# A nanobody against a Stanieria cold-shock domain protein: interface notes

## The starting design

The target is a cold-shock DNA-binding domain protein from the cyanobacterium Stanieria, possibly one domain of a longer chain. The binder is a nanobody of 118 residues.

Target sequence: MNITPTINYLNLEQNQKVNSLIKEQLNQLESVCHAIQNCYIAIENAHEYQKSGTSYRVTLHLSVAPDQEFLVVRNPDYAQEYESWESIIEDVFTKATHQIIELT

Starting binder sequence: QVQLVESGGGLVQAGGSLRLSCAASGSISGITVMGWYRQAPGKERELVAAILLAIGKTYYADSVKGRFTISRDNAKNTVYLQMNSLKPEDTAVYYCAALDLNLFKKYWGQGTQVTVSS

In silico complex, binder last:
Amino acid sequence: MNITPTINYLNLEQNQKVNSLIKEQLNQLESVCHAIQNCYIAIENAHEYQKSGTSYRVTLHLSVAPDQEFLVVRNPDYAQEYESWESIIEDVFTKATHQIIELT
Amino acid sequence: QVQLVESGGGLVQAGGSLRLSCAASGSISGITVMGWYRQAPGKERELVAAILLAIGKTYYADSVKGRFTISRDNAKNTVYLQMNSLKPEDTAVYYCAALDLNLFKKYWGQGTQVTVSS
């Protein structure tokens, strides 16, 4: 049973390729964890005038039956090379999967 | 019940390689993840590597990325850990684990000792 993610864009316009990426990432996780009940993801451009590093904050929150909650936050990092929001989204899902594995 | 049998541990010189094997048997149809944990003396057991069985996606601890590779024989219920460029810090008992992420259940093997001498 596939759930629909709640996707919130902050200081950014909605992007259908990014919506599709998020859905694919969630589908991959659902293939091994059928107990996911809710997926919320927020993508924020925290500093729209930043010329180097990454200004994105991505927050992923998963609710997993019966009462497990997983939170992953990637904060802006202006000291490293630019990283696309697509790459950051993939990373937060990877980290969330790792947390589920570790907690189990 | 799930049973896990590890093999392949031993003593090796720093810079060397070992390959661990873990064979799973029993009621394994609900198992969604297999992986390797390790526990050094006086330390907590830590995740080393895992593989999602349905899609083959792998996960690694930062301390072993680029040096260790987890793999699975799709025709058998066996996972492997190829350990290259071994360091004394890798010395630990290595445990195979099988996880059912839907029931939040984890099954352990008995462990195999890996000792890396300098």

Residues are numbered straight along each chain, not by an antibody scheme. The structures and the outcomes on this page are both computed by a model; nobody has measured binding.

In the starting design all three CDRs touch the target. Thr32 in CDR1 hydrogen-bonds through its side chain to the backbone of the target's Val32, and Val33 beside it meets the target's Ile101. In CDR2, Leu52 rests on the target's Val32 and Thr97, Ile55 on Gln28, and Tyr59 on Thr94 and Thr97. CDR3 supplies the rest: Leu99, Leu101 and Phe104 lie against a largely greasy surface that includes the target's Val64, Ile100, Ile101 and Leu103. Asn102 and Lys106 hydrogen-bond to the backbone of the target's His34 and Thr104. This design is the first baseline, and each mutant below is compared with the baseline of its moment.

## CDR2 beside the target's Val32 and Thr97

Let's talk about Ala50Gly + Leu52Val. The pair is predicted to hurt binding to the target. In the baseline, Leu52 covers the target's Val32 and Thr97, while Ala50 only grazes Ile101. With both substitutions the model no longer settles on a reliable placement, so there are no new contacts to read. Both replacements are smaller, and the lost hydrophobic surface may be the reason. The baseline stays as it is.

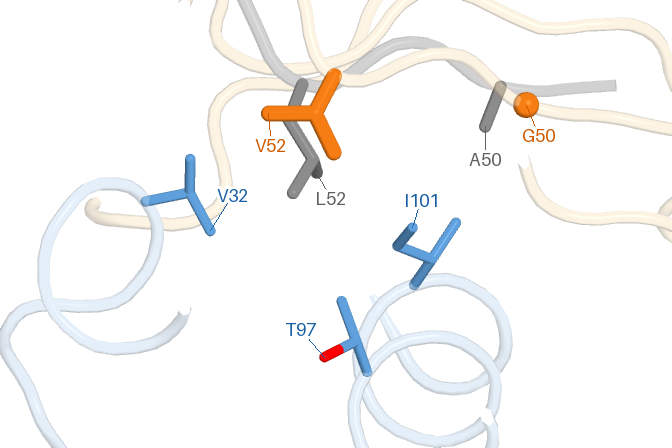
Close-up of Leu52Val, made together with Ala50Gly, near the target's Val32, Thr97 and Ile101; the old side chain is gray, the new one orange and the target's residues blue. The close-ups each come from a single predicted structure, whose polar contacts are dashed; the text follows the consensus of the predictions, so the two can differ.

## CDR1 and the CDR3 loop

What Thr32Asn + Leu101Val does, basically, is boost predicted binding. Asn32, in CDR1, keeps both the side-chain hydrogen bond to the backbone of the target's Val32 and the contact with that residue. In CDR3, Val101 gives up Leu101's reach to the target's Ile100, Ile101 and Thr104, keeps Val32 and gains Cys33. Nearby, Asn102 picks up a hydrogen bond to the backbone of the target's Val32, which may contribute, while Phe104 loses touch with Thr104. The mutant doesn't show which substitution matters more. Both carry forward into the new baseline.

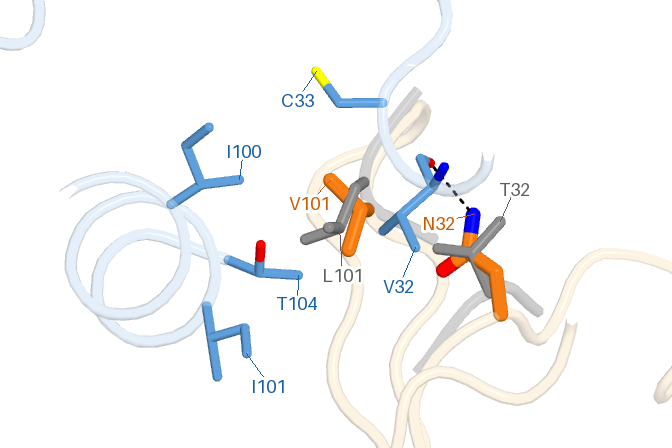
Close-up of Leu101Val, made together with Thr32Asn, near the target's Val32, Cys33, Ile100, Ile101 and Thr104.

Introduced into the baseline, Phe104Trp produces a predicted gain in binding to the target. Phe104, late in CDR3, now leans only on the target's Gln68. Trp104 instead covers Val64, Ile100, Leu103 and Thr104. The larger aromatic side chain likely buries more of this mostly hydrophobic patch, and since this is a single substitution, the gain belongs to it. Trp104 joins the baseline.

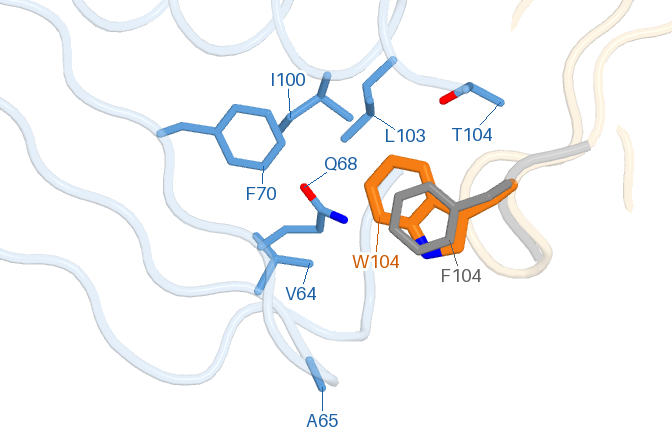
Close-up of Phe104Trp near the target's Val64, Gln68, Phe70, Ile100, Leu103 and Thr104.

The binder with Asn102Asp + Lys106Ile should bind the target far less avidly than the baseline, by the model's reckoning. Asp102 keeps its hold on the target's His34 but loses the hydrogen bond to the backbone of Val32. Lys106, which hydrogen-bonds to the backbone of the target's Ile101 and rests on Thr104, becomes an isoleucine that only brushes Thr104. An isoleucine side chain cannot hydrogen-bond, which may explain part of the loss, though the two changes aren't separated here. Neither is kept.

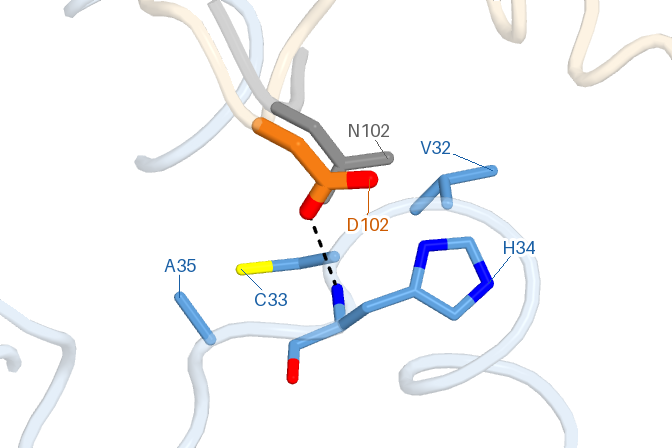
Close-up of Asn102Asp, made together with Lys106Ile, near the target's Val32, Cys33, His34 and Ala35.

## CDR2 and the middle of CDR3

The model says Tyr59Thr + Asp100Leu weakens the interface with the target. Tyr59, at the far end of CDR2, lies on the target's Thr94 and Thr97 and hydrogen-bonds to Thr97. Thr59 has only slight contact with Thr94 and His98. Position 100, in CDR3, sits at the margin and skims the target's Thr104 with either residue. The small threonine probably leaves much of the tyrosine's surface unfilled. The baseline is unchanged.

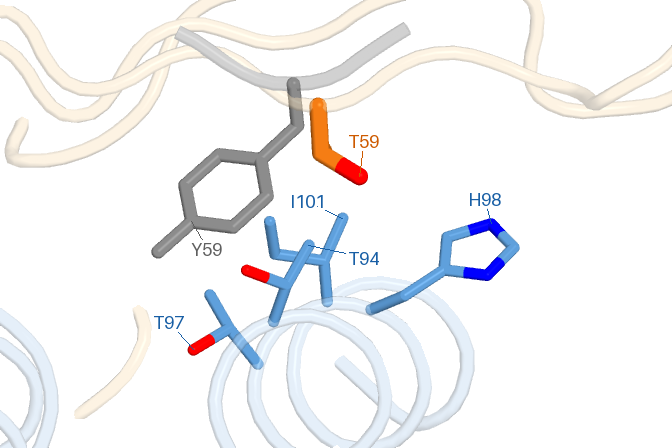
Close-up of Tyr59Thr, made together with Asp100Leu, near the target's Thr94, Thr97, His98 and Ile101.

Under Ile55Ser + Val101Met, predicted binding to the target is far worse. Ser55 loses the contact that Ile55 makes with the target's Gln28. Met101, by contrast, reaches more than Val101 does: Val32, Ile100, Ile101 and Thr104, though no longer Cys33. The framework's Leu47 also gains contacts with the target's Ile101 and Glu102. So the contact list doesn't account for so large a drop, and the pair doesn't say which change is to blame. Both are dropped.

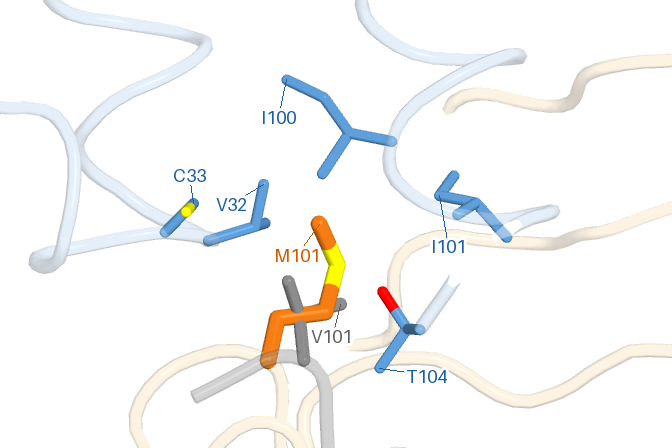
Close-up of Val101Met, made together with Ile55Ser, near the target's Val32, Cys33, Ile100, Ile101 and Thr104.

Let's talk about Ala54Pro + Ile55Val. The pair is predicted to help binding to the target, and by a large margin. Ala54, in CDR2, has no lasting contact with the target; Pro54 lies against the target's Ser31 and Val32. Next door, Val55 touches Gln28 and Ser31 only lightly, where Ile55 sat firmly on Gln28. The new contacts made by the larger proline are the likelier source of the gain, but the two substitutions arrive together. Both enter the baseline.

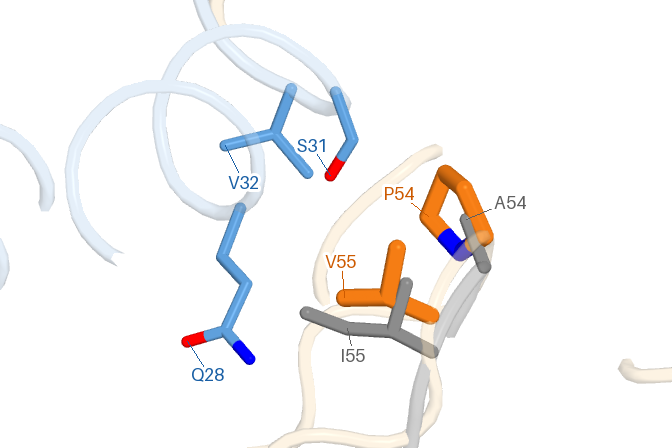
Close-up of Ile55Val, made together with Ala54Pro, near the target's Gln28, Ser31 and Val32.

What Asp100Asn does, basically, is leave predicted binding as it was. The residue grazes the target's Thr104 before and after. Removing the negative charge appears to cost nothing, probably because the side chain has so little to do with the target. The baseline keeps Asp100.

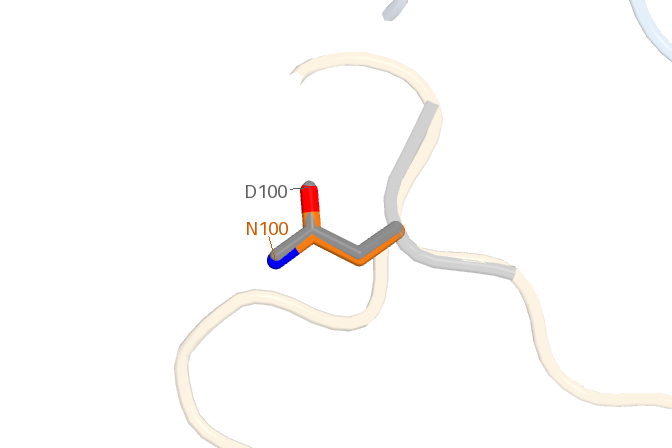
Close-up of Asp100Asn, with no target residue close enough to be drawn.

## CDR2 contacts and the CDR3 anchor

Introduced into the baseline, Pro54Val + Tyr59Met produces a predicted loss in binding to the target. Val54 stays on the target's Ser31 but leaves Val32. Met59 keeps Thr94, Thr97 and His98 and even adds Ile101, while Lys57 swaps its hydrogen bond with the target's Gln28 for one with Thr94. Losing the aromatic ring at 59 or the proline at 54 could each be responsible; the contacts don't decide it. Pro54 and Tyr59 remain.

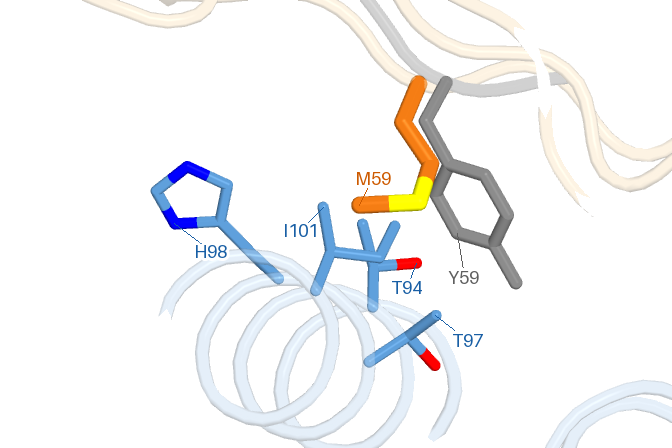
Close-up of Tyr59Met, made together with Pro54Val, near the target's Thr94, Thr97, His98 and Ile101.

The binder with Pro54His + Trp104His should, on the model's prediction, bind the target far less avidly than the baseline. His54 merely grazes the target's Ser31. At 104 the change is broader: Trp104 covers Val64, Phe70, Ile100, Leu103 and Thr104, and His104 lightly touches only the last two. Histidine is smaller and more polar than tryptophan, a poor match for a hydrophobic patch, though the histidine at 54 may add to the damage. Neither histidine is kept.

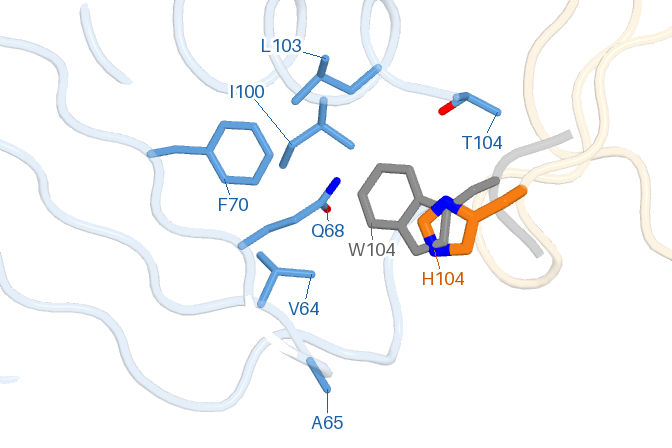
Close-up of Trp104His, made together with Pro54His, near the target's Val64, Phe70, Ile100, Leu103 and Thr104.

The model says Tyr59Phe leaves the interface with the target intact. Phe59 holds the same three target residues as Tyr59: Thr94, Thr97 and His98. The two side chains differ only by a hydroxyl, so the ring seems to do most of the work here. The baseline retains the tyrosine.

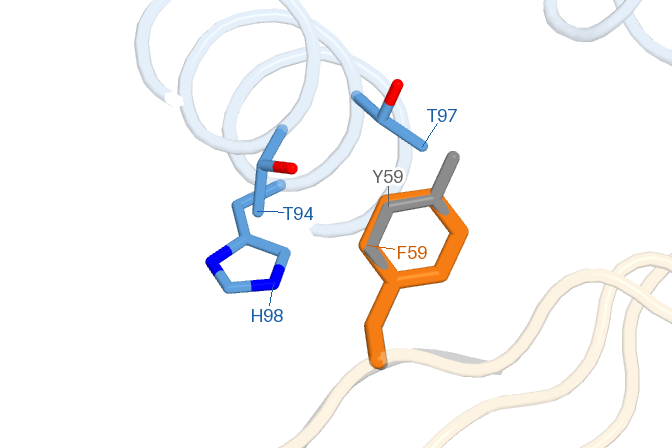
Close-up of Tyr59Phe near the target's Thr94, Thr97 and His98.

Under Lys57Thr + Asn102Asp, predicted binding to the target is unaffected. Thr57, in CDR2, still hydrogen-bonds to the target's Gln28 and rests on it, as Lys57 does. Asp102 again loses the hydrogen bond to the backbone of the target's Val32 and keeps those to His34. Since the aspartate is tolerated in this company, the earlier large loss with Lys106Ile more likely comes from position 106, though the baseline has changed in between. Lys57 and Asn102 stay.

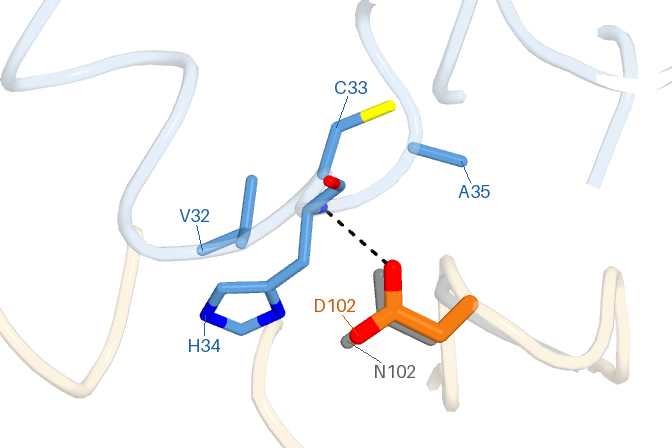
Close-up of Asn102Asp, made together with Lys57Thr, near the target's Val32, Cys33, His34 and Ala35.

## Position 101 and its surroundings

Let's talk about Val101Leu. It is predicted to hurt binding to the target badly. Leu101 returns to the target's Ile100, Ile101 and Thr104 and keeps Val32, but leaves Cys33, and Asn102 loses its hydrogen bond to the backbone of the target's Val32. That bond is also missing with Asp102, at no predicted cost, so it can't be the whole story. Leucine is bulkier than valine and may fit this loop less well, but the contacts themselves don't explain the size of the drop. Val101 stays.

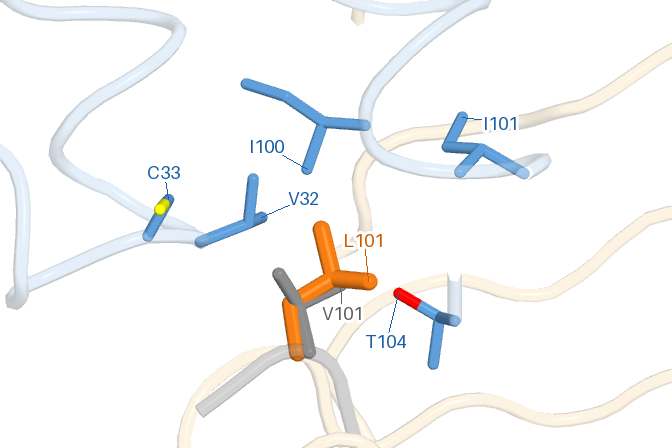
Close-up of Val101Leu near the target's Val32, Cys33, Ile100, Ile101 and Thr104.

What Leu52Ile + Val101Leu does, basically, is reduce predicted binding, again by a lot. The model finds no dependable placement for this mutant, so the contacts of Ile52 and Leu101 can't be described. In the baseline Leu52 covers the target's Val32. Leu101 is already costly by itself, which leaves the effect of Ile52 unknown. The baseline doesn't move.

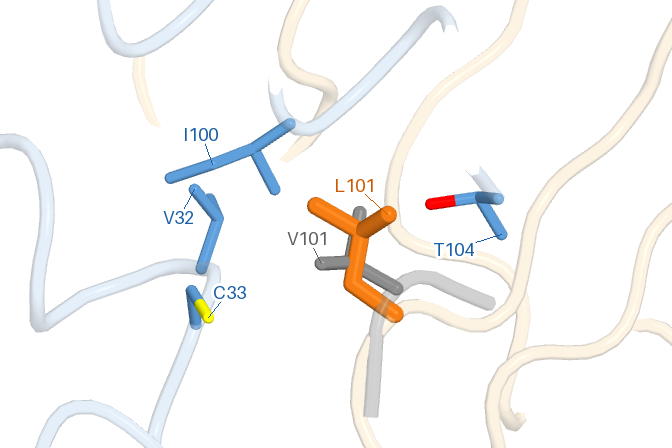
Close-up of Val101Leu, made together with Leu52Ile, near the target's Val32, Cys33, Ile100 and Thr104.

Introduced into the baseline, Ala50Asp + Leu99Phe produces no net change in predicted binding to the target. Asp50, in CDR2, gains a hydrogen bond to the target's His98. Phe99, in CDR3, rests on the target's Ile101 and Thr104 just as Leu99 does, perhaps because both side chains are large and hydrophobic. Meanwhile Tyr59 lets go of Thr97. The baseline keeps Ala50 and Leu99.

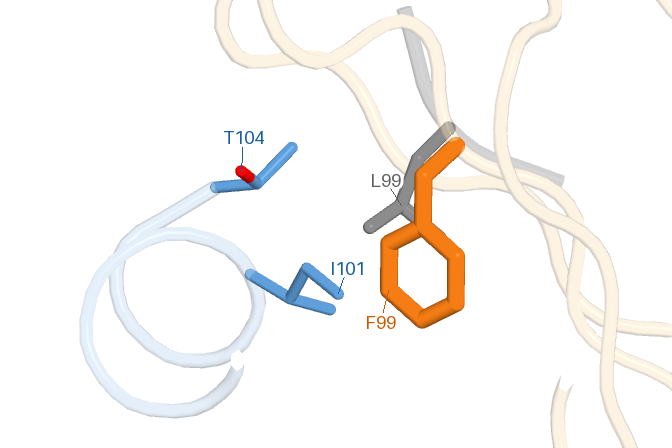
Close-up of Leu99Phe, made together with Ala50Asp, near the target's Ile101 and Thr104.

The binder with Pro54Ser + Asn102Gln is expected to bind the target far less avidly than the baseline. Ser54 trades Pro54's contacts with the target's Ser31 and Val32 for a hydrogen bond to Ser31. Gln102 keeps a hydrogen bond to the target's His34 but loses those to the backbone of Val32 and His34. Glutamine's longer side chain may not suit the spot asparagine fills, but the serine could share the blame. Both are left out.

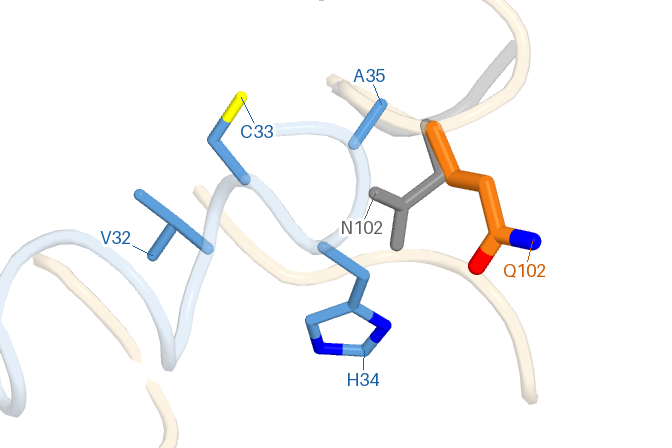
Close-up of Asn102Gln, made together with Pro54Ser, near the target's Val32, Cys33, His34 and Ala35.

## Positions 32 and 59

The model says Asn32Val + Tyr59His greatly weakens the interface with the target. Asn32 hydrogen-bonds to the backbone of the target's Val32, and Tyr59 covers Thr94, Thr97 and His98. The mutant has no trustworthy placement, so its own contacts are unknown. A valine side chain can't make Asn32's hydrogen bond, which is one plausible reason. The baseline holds.

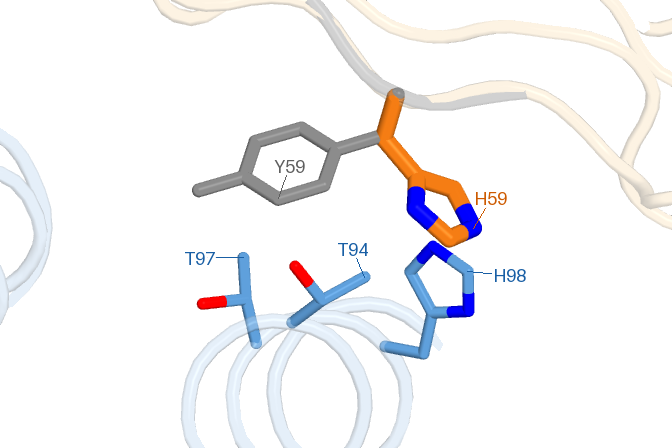
Close-up of Tyr59His, made together with Asn32Val, with the variant laid onto the earlier design's pose near the target's Thr94, Thr97 and His98.

Under Asn32Ile + Tyr59Met, predicted binding to the target is far worse. Once more the model can't place the binder reliably. Isoleucine, like valine, has no side-chain group for the hydrogen bond to the target's Val32 backbone, and Met59 gives up the ring. The separate contributions stay unresolved, and neither substitution is adopted.

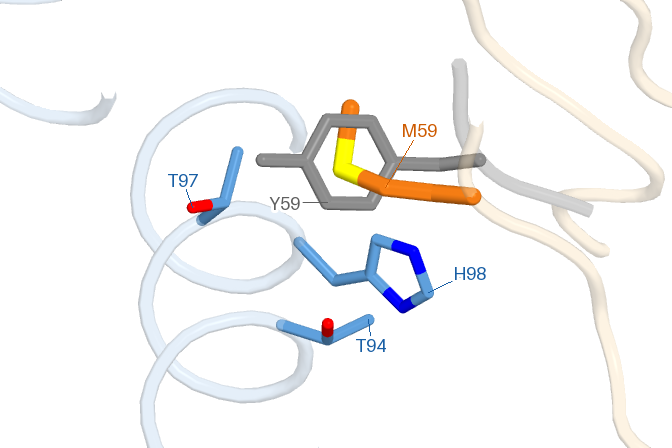
Close-up of Tyr59Met, made together with Asn32Ile, near the target's Thr94, Thr97 and His98.

Let's talk about Asn32Phe + Tyr59Thr. It is predicted to hurt binding to the target severely, with no reliable placement to examine. Phenylalanine also lacks the hydrogen-bonding group of Asn32, and Thr59 is much smaller than the tyrosine that covers the target's Thr94, Thr97 and His98. Either change could matter. Both are rejected.

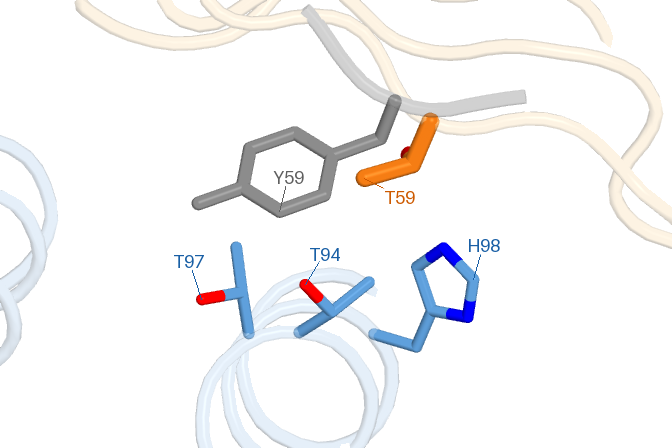
Close-up of Tyr59Thr, made together with Asn32Phe, near the target's Thr94, Thr97 and His98.

## The final design

The best design overall is the baseline carrying Thr32Asn, Leu101Val, Phe104Trp, Ala54Pro and Ile55Val. It is predicted to bind far better than the starting design, and the model is confident of its interface.

Final binder sequence: QVQLVESGGGLVQAGGSLRLSCAASGSISGINVMGWYRQAPGKERELVAAILLPVGKTYYADSVKGRFTISRDNAKNTVYLQMNSLKPEDTAVYYCAALDVNLWKKYWGQGTQVTVSS

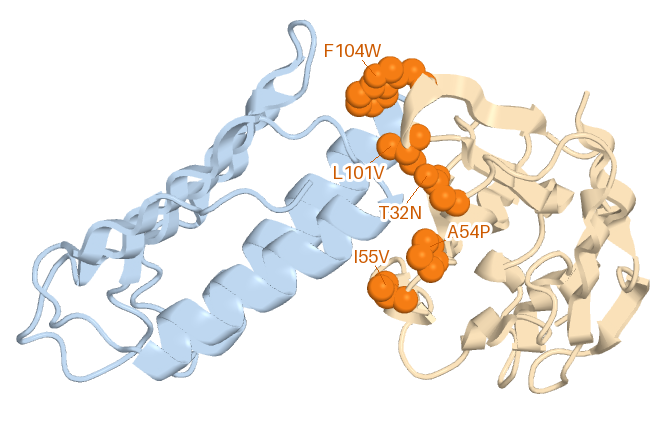
The whole final complex, with the target in pale blue, the binder in pale orange and the side chains that differ from the start as orange spheres.

## What this target wants from a binder

The predictions favor a large aromatic side chain at 104, over the target's Val64, Phe70, Ile100 and Leu103. Tryptophan beats phenylalanine in a direct comparison, and histidine looks poor, though it is tried only alongside a change at 54.

At 101 they favor a compact valine near the target's Val32 and Cys33. Leucine is costly on its own in the later baseline, and methionine fares badly in a pair. More contacts at this position don't mean better predicted binding.

At 59 an aromatic ring is the safe choice: tyrosine and phenylalanine are equivalent, while threonine, methionine and histidine appear only in weaker mutants, always with a partner change. At 54, proline against the target's Ser31 and Val32 looks best, with valine, histidine and serine all in losing pairs.

Position 32 wants a polar side chain that can hydrogen-bond to the backbone of the target's Val32. Threonine and asparagine both do so; valine, isoleucine and phenylalanine are best avoided, though each is tested with a change at 59. At 102, asparagine or aspartate can hold the target's His34, and glutamine is doubtful. Lys106 is worth keeping for its backbone hydrogen bond, since isoleucine there coincides with a large loss.

Other positions are more forgiving. Asp100 can become asparagine freely, and Lys57Thr and Leu99Phe pass without cost in their pairs. Leu52 is better left alone: neither smaller valine nor isoleucine appears in a successful mutant, though neither is tested by itself.